The target is the regulatory protein RecX from Sphingorhabdus sp.

Target sequence: MRSKTKHKTPAGALDNAAIRRLALRYVERYATSSTKLRHYLERKLAESRRNADADLENSPDISAVVQECVDAGYINDQSFADMRSRALVRKGFGPRRIEQELKMQRLGEAATQDARDEARENAWVAARNFARRKRIGPFASKIADPDLQRKQFQAFLRAGHDSRVARVFVSAAPGEEPEQAE

Starting minibinder: SVQDALDELGDLLHDEFGIDFFVYIPPNSNKAFGDVQVYREGNNIKIYIDLDDRDPEKVKRLAKEFLERQDEFESVEVEIELGDLVINLKIRQ

The two are predicted to dock like this:
Amino acid sequence: MRSKTKHKTPAGALDNAAIRRLALRYVERYATSSTKLRHYLERKLAESRRNADADLENSPDISAVVQECVDAGYINDQSFADMRSRALVRKGFGPRRIEQELKMQRLGEAATQDARDEARENAWVAARNFARRKRIGPFASKIADPDLQRKQFQAFLRAGHDSRVARVFVSAAPGEEPEQAE
Amino acid sequence: SVQDALDELGDLLHDEFGIDFFVYIPPNSNKAFGDVQVYREGNNIKIYIDLDDRDPEKVKRLAKEFLERQDEFESVEVEIELGDLVINLKIRQ
Repeated sequence: MRSKTKHKTPAGALDNAAIRRLALRYVERYATSSTKLRHYLERKLAESRRNADADLENSPDISAVVQECVDAGYINDQSFADMRSRALVRKGFGPRRIEQELKMQRLGEAATQDARDEARENAWVAARNFARRKRIGPFASKIADPDLQRKQFQAFLRAGHDSRVARVFVSAAPGEEPEQAE
Repeated sequence: SVQDALDELGDLLHDEFGIDFFVYIPPNSNKAFGDVQVYREGNNIKIYIDLDDRDPEKVKRLAKEFLERQDEFESVEVEIELGDLVINLKIRQ
């Protein structure tokens, strides 16, 4: 009495077909990496098993489903890393934050080398983008008081900028863009 | 679970506002990762979501209403700071 037979699968249980459908919906909605898709599917499978009395002998092969998406061209980890890094630079994230995000997604050093190099080359541009979007320093309407300057400085550090670069932008007067110093 | 609630929030924000939101909360780490700035200290999670040109009050209202209905959180605070949606969560023990 240990084999799964032709019983109805409970509503929360996930088989290969259900996992494949989830994967296709995910890649349709999100630009993604193989690691992000795998993590999503693993979470959905775990949720399914907590909510249902699932037959563990028929566990879906998540790695095979992810590979199918890669083979079909829905996922390209190098293209994802390149596009993600450029988007993060535009949003004003510094190189440290970008490298941390690429590492967390397990994209591998080879697949992310160009993205990491570009992030480092664009560190000043990213800091300027951050300052402009948050209206800090040169892009503020008025000089920030010390309390606001502390919040602005911490926001720069959270976004992955070097503390020297953050201080330059936070300390700059409205309308006076600093020059990059090396 | 906390991760499930954050995944549902991400789906909601993406569907309503086109916000890309992915957060991973490792169970045995004082760290968090994602498409957004996320920080964790014990049971406290702080998330910064860049709203760009979206209506901050609409996003704030939707996110707050969703999160306040989740049993996983002892407290939920949602604010707007420096053009970001700032979400402070305390995980229920």

All structures and outcomes here are computed predictions, and none has been checked by experiment.

The first step makes two swaps in the binder's loops, Y24L and L82Q. The starting design has no reliably predicted position on RecX, so neither old residue has an assigned partner. The variant ranks about the same, and the start remains the working design. Removing an aromatic ring and making a leucine polar leaves the placement unresolved.

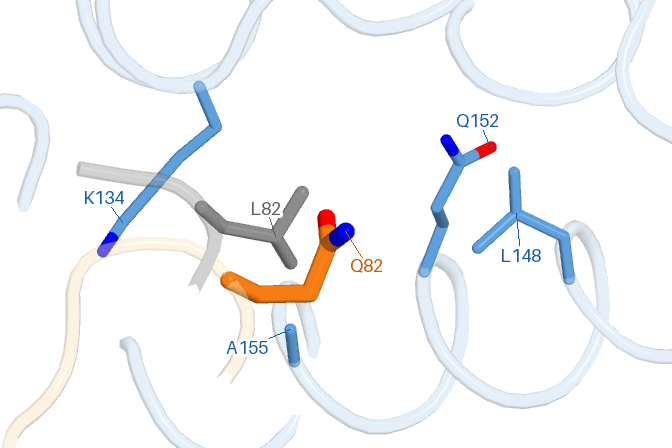
Binder swap L82Q near target K134, L148, Q152 and A155, with the old side chain in gray, the new one in orange and target residues in blue. Dashes in these pictures mark polar contacts in a single prediction; only those that persist from model to model count as bonds in the text.

Next come Q3L in the binder's first helix and L82Y in a loop, again with no contacts to go on. Predicted affinity falls, and both are dropped. This variant cannot be placed with confidence either, so no contact explains the decline.

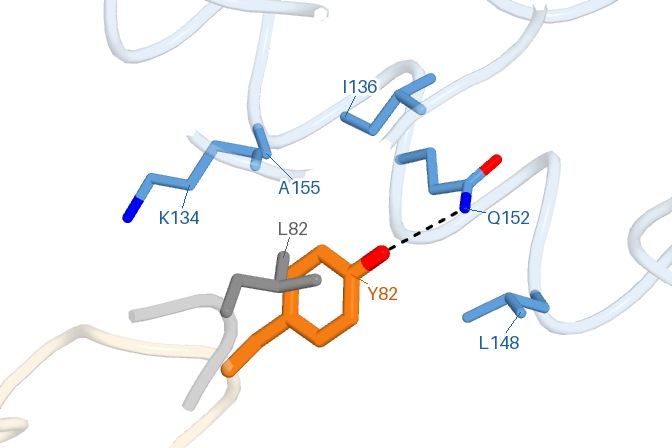
Binder swap L82Y with target K134, I136, L148, Q152 and A155.

D7L and D15T replace two aspartates in the first helix, neither with a known partner. The predicted effect is roughly neutral, and the working design stays as it is. Shedding these negative charges does not give the binder a definite site.

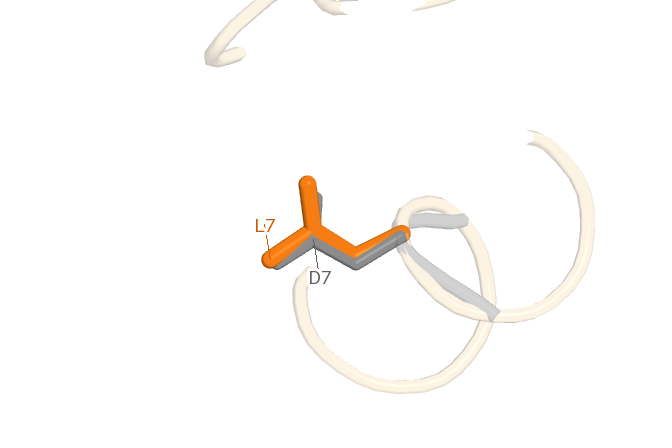
Binder swap D7L, with the old binder laid onto the new pose and no target residue near enough to draw.

The following step combines the loop swaps F22Y and F33Q with D50E in the second strand, all at positions still lacking defined contacts. The result is a poorer predicted binder and is set aside. Two phenylalanines become more polar and an acid grows longer, but with the placement still uncertain, the cause is unclear.

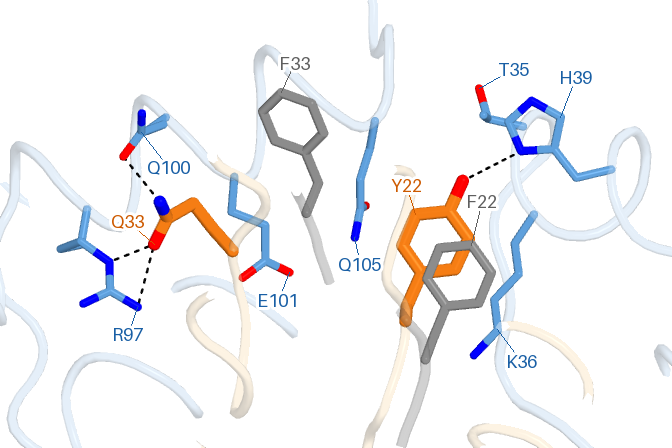
Binder swaps F22Y and F33Q with target residues including K36, H39, R97, E101 and Q105.

D11T removes a charge from the first helix, while Q37N shortens an amide side chain in the first strand. Neither old residue has an established partner. Predicted affinity rises, and this becomes the working design. The binder now has a credible position, with N37 resting against target R158 and T11 grazing target R43. The shorter amide may fit better beside the arginine, though either swap could be responsible.

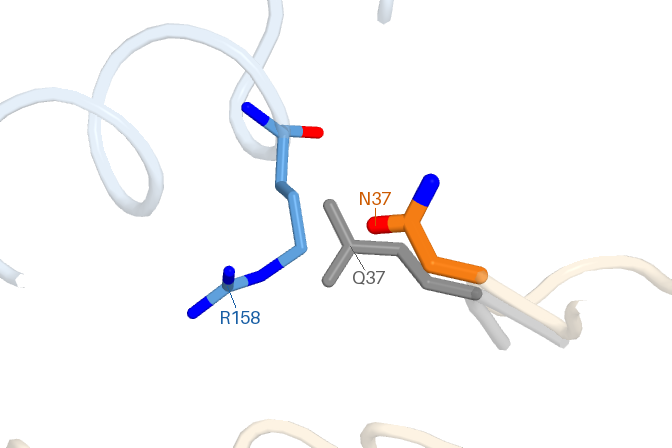
Binder swap Q37N beside target R158, with the old binder laid onto the new pose.

Binder Y39 and Y48, on the first and second strands, also lie against target R158. This step tries Y39Q and Y48D together. The variant ranks far worse and is discarded, having lost its defined placement. An aspartate might seem a natural partner for arginine, but aromatic rings offer a broad surface for its flat charged end and its carbon chain. Losing that surface probably matters more than adding a charge.

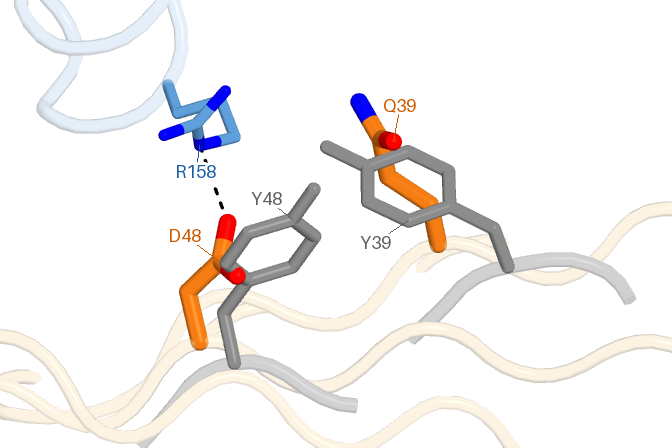
Binder swaps Y48D and Y39Q around target R158.

D7Y changes a helix residue that leans on target R43, and E81D shortens a third-strand residue in faint contact with target K151 and R158. The pair is expected to hurt binding and is not kept. No dependable placement emerges. Removing one acid and shortening another may weaken the attraction to these basic target residues.

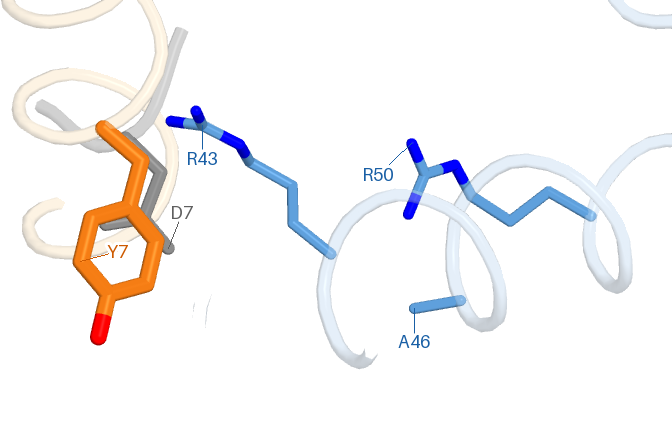
Binder swap D7Y with target R43, A46 and R50.

The next step pairs T11D, which restores the original aspartate, with the loop swap F21H. Binder T11 only brushes target R43, and F21 has no consistent partner. The predicted effect is positive, and both swaps enter the working design.

D11 now packs against target R43 and forms a salt bridge with it, while H21 lightly touches the same arginine. The binder also shifts: its A32 meets target R97, its F33 meets target Q105, and its G34 makes a backbone hydrogen bond to R97. In exchange, binder D7 leaves R43, and binder D35 loses its links to target K36 and R97. The new charge pair is a plausible contributor, though it cannot be separated from F21H or the shift. It also suggests that the earlier gain owed more to Q37N than to D11T.

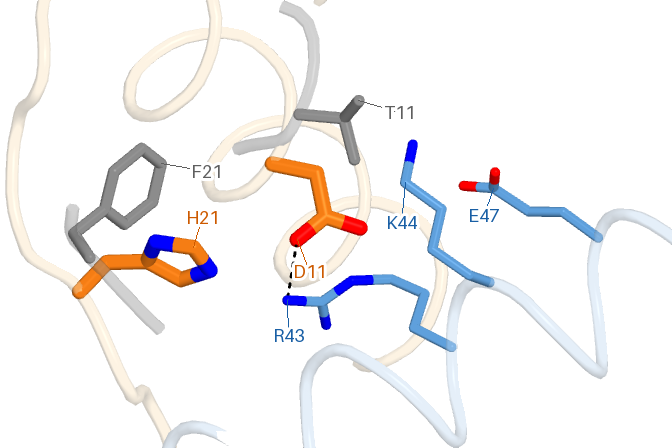
Binder swaps T11D and F21H with target R43, K44 and E47.

D20E lengthens a loop acid that forms salt bridges with target K36 and R84. Alongside it, E81Q neutralizes a strand residue that now packs and pairs with target K151. Predicted affinity falls sharply, so neither stays. E20 retains its salt bridges, whereas Q81 still touches K151 but loses the charge pairing. That loss is the visible suspect, although the longer, more flexible side chain at position 20 may carry a cost of its own.

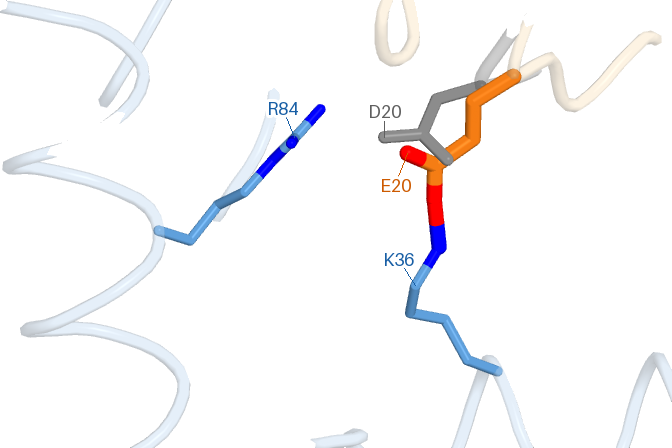
Binder swap D20E with target K36 and R84.

D11Y and L82F introduce aromatic rings at two sites. Binder D11 is salt-bridged to target R43, while L82 sits against target K151 and Q152 and makes a backbone hydrogen bond to K134. This is a much poorer predicted binder, and the working design is unchanged.

Y11 lies against target Y40 and R43 without the salt bridge. F82 keeps the backbone bond and the K151 contact but trades Q152 for L148. The binder moves, gaining hydrogen bonds to target R97 and packing at H39, while its D20, F22 and F33 lose contacts with target K36, M104 and Q105, respectively. The new contacts apparently do not repay the lost charge pairs and the rearrangement.

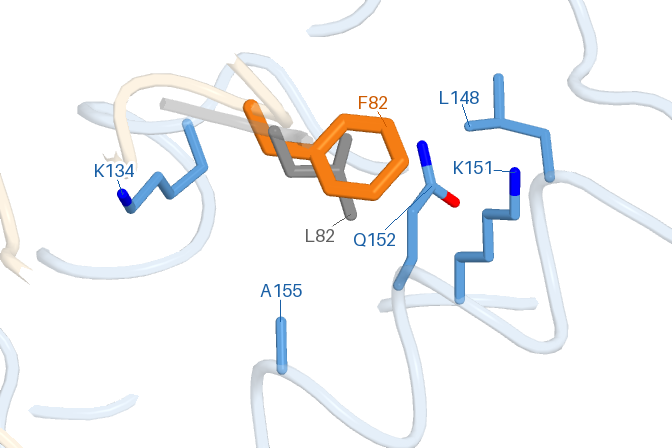
Binder swap L82F with target K134, L148, K151, Q152 and A155.

Three loop swaps follow: F33M, D35R and L82A. Binder F33 rests on target E101, M104 and Q105, D35 pairs with target K91, and L82 has its contacts with target K134, K151 and Q152. The predicted effect is strongly negative, and the variant, which no longer settles into a clear position, is rejected. D35R would put a positive charge near a lysine, and the other swaps remove a ring and most of a branched side chain. Any of these could contribute.

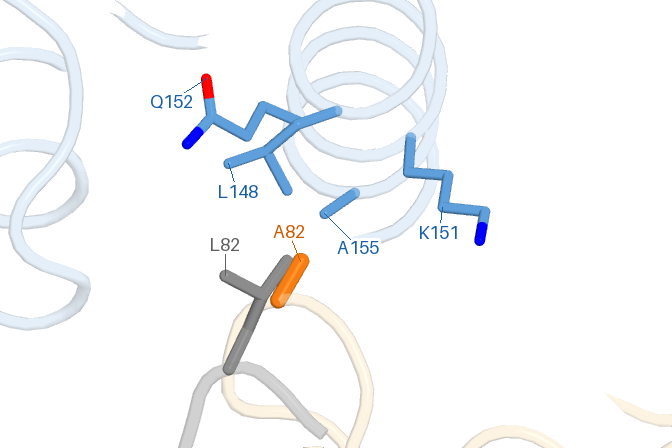
Binder swap L82A with target L148, K151, Q152 and A155.

In the binder's strands, V36W enlarges a residue that just reaches target R97, and Y48L replaces a ring lying against target R158. The design ranks much worse, and both swaps are dropped. With no trustworthy placement, the reason is a guess: tryptophan may crowd the space near R97, or leucine may be a poor substitute for a flat ring beside R158.

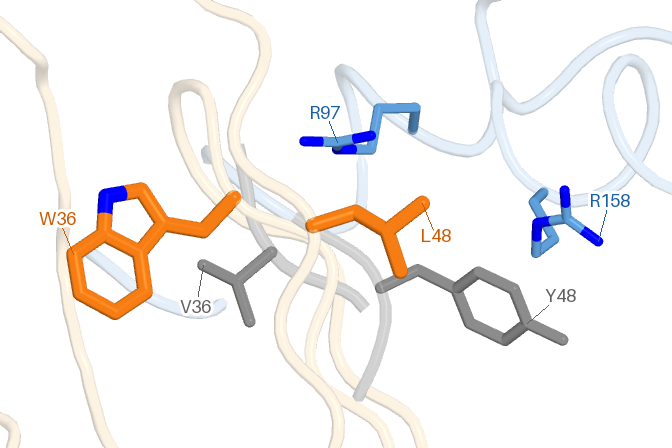
Binder swaps Y48L and V36W with target R97 and R158.

The next combination is F22L, D35Y and E81R. Binder F22 reaches from its loop to target H39 and M104, while D35 and E81 form salt bridges with target K91 and K151, respectively. Predicted affinity drops steeply, the placement becomes uncertain, and nothing is carried forward. Charge is a likely factor, since two acids facing lysines disappear and one becomes positive. The lost phenylalanine ring may add to the cost.

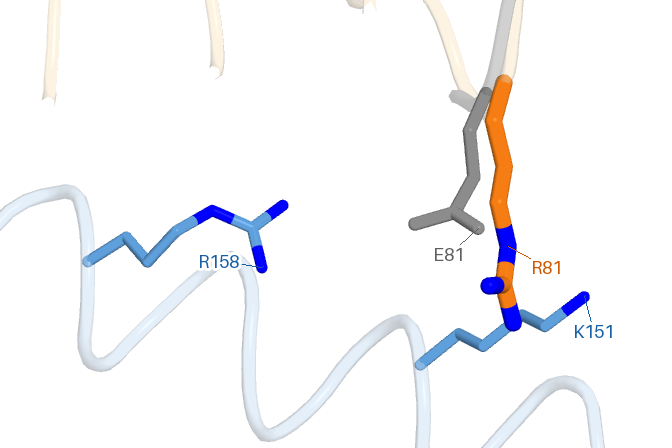
Binder swap E81R near target K151 and R158, with the variant laid onto the earlier design's pose.

H14M changes a first-helix residue that skims target Y26, and D35E lengthens the loop acid paired with target K91. Together they are expected to help binding, and they join the working design. M14 packs against target Y30, and E35 bridges to both R84 and K91 on the target. Methionine's flexible, nonpolar chain may suit the tyrosine surface, while glutamate keeps the charge and adds reach.

Elsewhere, binder F33 gains contact with target K36, and binder E81 loses its salt bridge to K151. That bridge therefore seems dispensable in this setting, a reason for caution in blaming E81Q alone earlier.

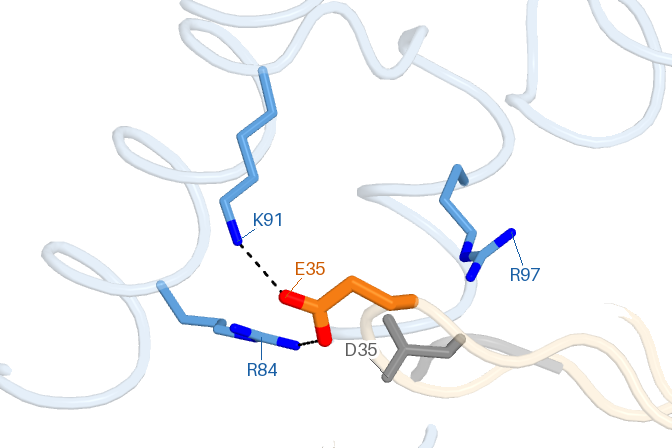
Binder swap D35E with target R84, K91 and R97.

Y39R, Y48L and D84N all alter the binder's strands around target R158. Both tyrosines press against it, and D84, on the fourth strand, forms salt bridges with it and with target K134. The outcome is a far poorer predicted binder, which is not kept and has no convincing position on RecX. Removing the rings, neutralizing the acid and adding a positive charge probably leave a poor home for the target's arginine.

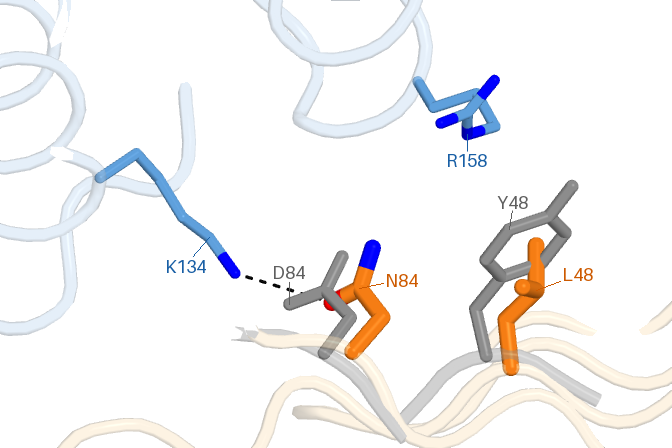
Binder swaps D84N and Y48L with target K134 and R158.

D4F replaces a helix acid at the edge of contact with target R50, and A32S adds a hydroxyl to a loop residue lying against target R97. Predicted affinity is essentially unchanged, so the working design stands. F4 still only grazes R50, and S32 meets R97 as alanine did. Neither side chain appears to find anything new to do.

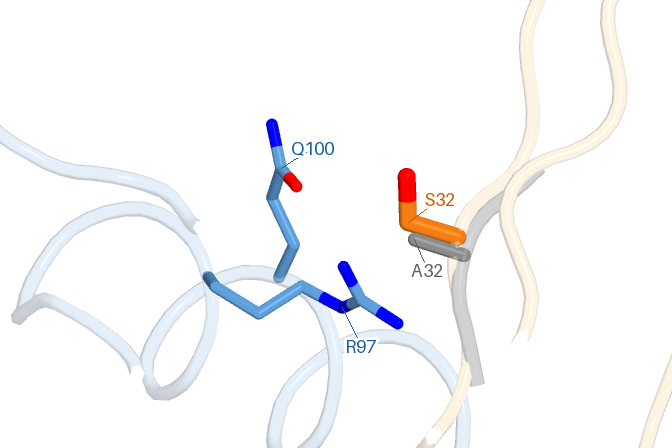
Binder swap A32S with target R97 and Q100.

K31S, F33Y and G34A fall within a single binder loop. K31 has no lasting target contact, F33 lies against target K36, E101 and M104, and G34 makes backbone hydrogen bonds to target R97 and E101. The variant ranks better and becomes the working design.

S31 and Y33 both form backbone hydrogen bonds to target R97. Y33 also packs against target K36 and Q105 and hydrogen-bonds to H39. A34 keeps the backbone bond to E101 and nestles against target L88, F93 and R97. Nearby, binder A32 loses its R97 contact, and binder E35 gains contact with F93 but comes close to the like-charged E101. The tyrosine hydroxyl and alanine methyl plausibly improve the fit to this partly polar, partly hydrophobic patch, though no single swap can be credited.

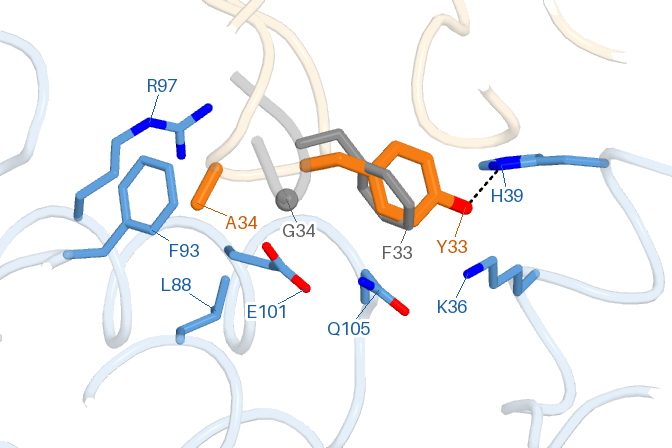
Binder swaps F33Y and G34A with target K36, H39, L88, F93, R97, E101 and Q105.

This design is the best overall and ranks far better than the start, with a confidently predicted interface. It carries H14M, F21H, K31S, F33Y, G34A, D35E and Q37N.

Final sequence: SVQDALDELGDLLMDEFGIDHFVYIPPNSNSAYAEVNVYREGNNIKIYIDLDDRDPEKVKRLAKEFLERQDEFESVEVEIELGDLVINLKIRQ

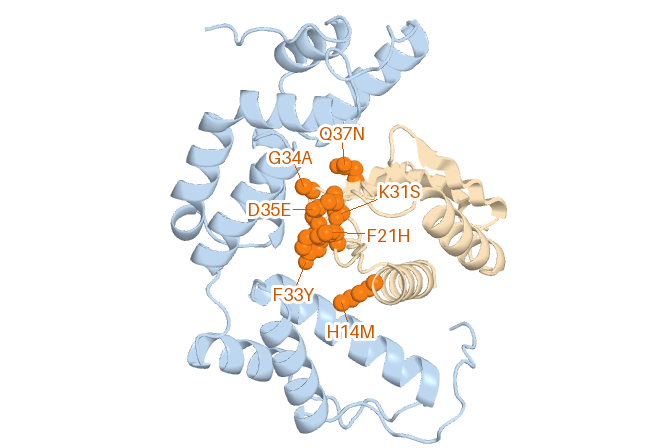
The whole final complex, with the target in pale blue, the binder in pale orange and side chains that differ from the start as orange spheres.

The predictions favor a binder that meets RecX's lysines and arginines with well-placed acids. Binder D11 pairs with target R43, D20 with K36, E35 with R84 and K91, and D84 with K134 and R158. Binder D50 adds salt bridges to target R133 and K134, as do binder E8 and E72 to target R2. The preferred length seems to depend on the site: glutamate is part of a predicted gain at position 35 but of a large loss at position 20.

The favored packing uses aromatic rings at binder positions 39 and 48 against target R158, leucine at 82 against K151 and Q152, and methionine at 14 against a target tyrosine, Y40 in the final model. In the loop, the predictions favor tyrosine at 33 for packing and hydrogen bonding, and a small nonpolar alanine at 34 beside target L88 and F93. Target R97 is held by backbone hydrogen bonds with binder S31, Y33 and V36, and by a hydrogen bond with N37.

The predictions argue against putting positive or aromatic residues in place of the salt-bridging acids, stripping the tyrosines from around target R158, or exchanging binder L82 for an aromatic residue or alanine. Because every step changes several residues at once, these patterns are better supported than the verdict on any one swap.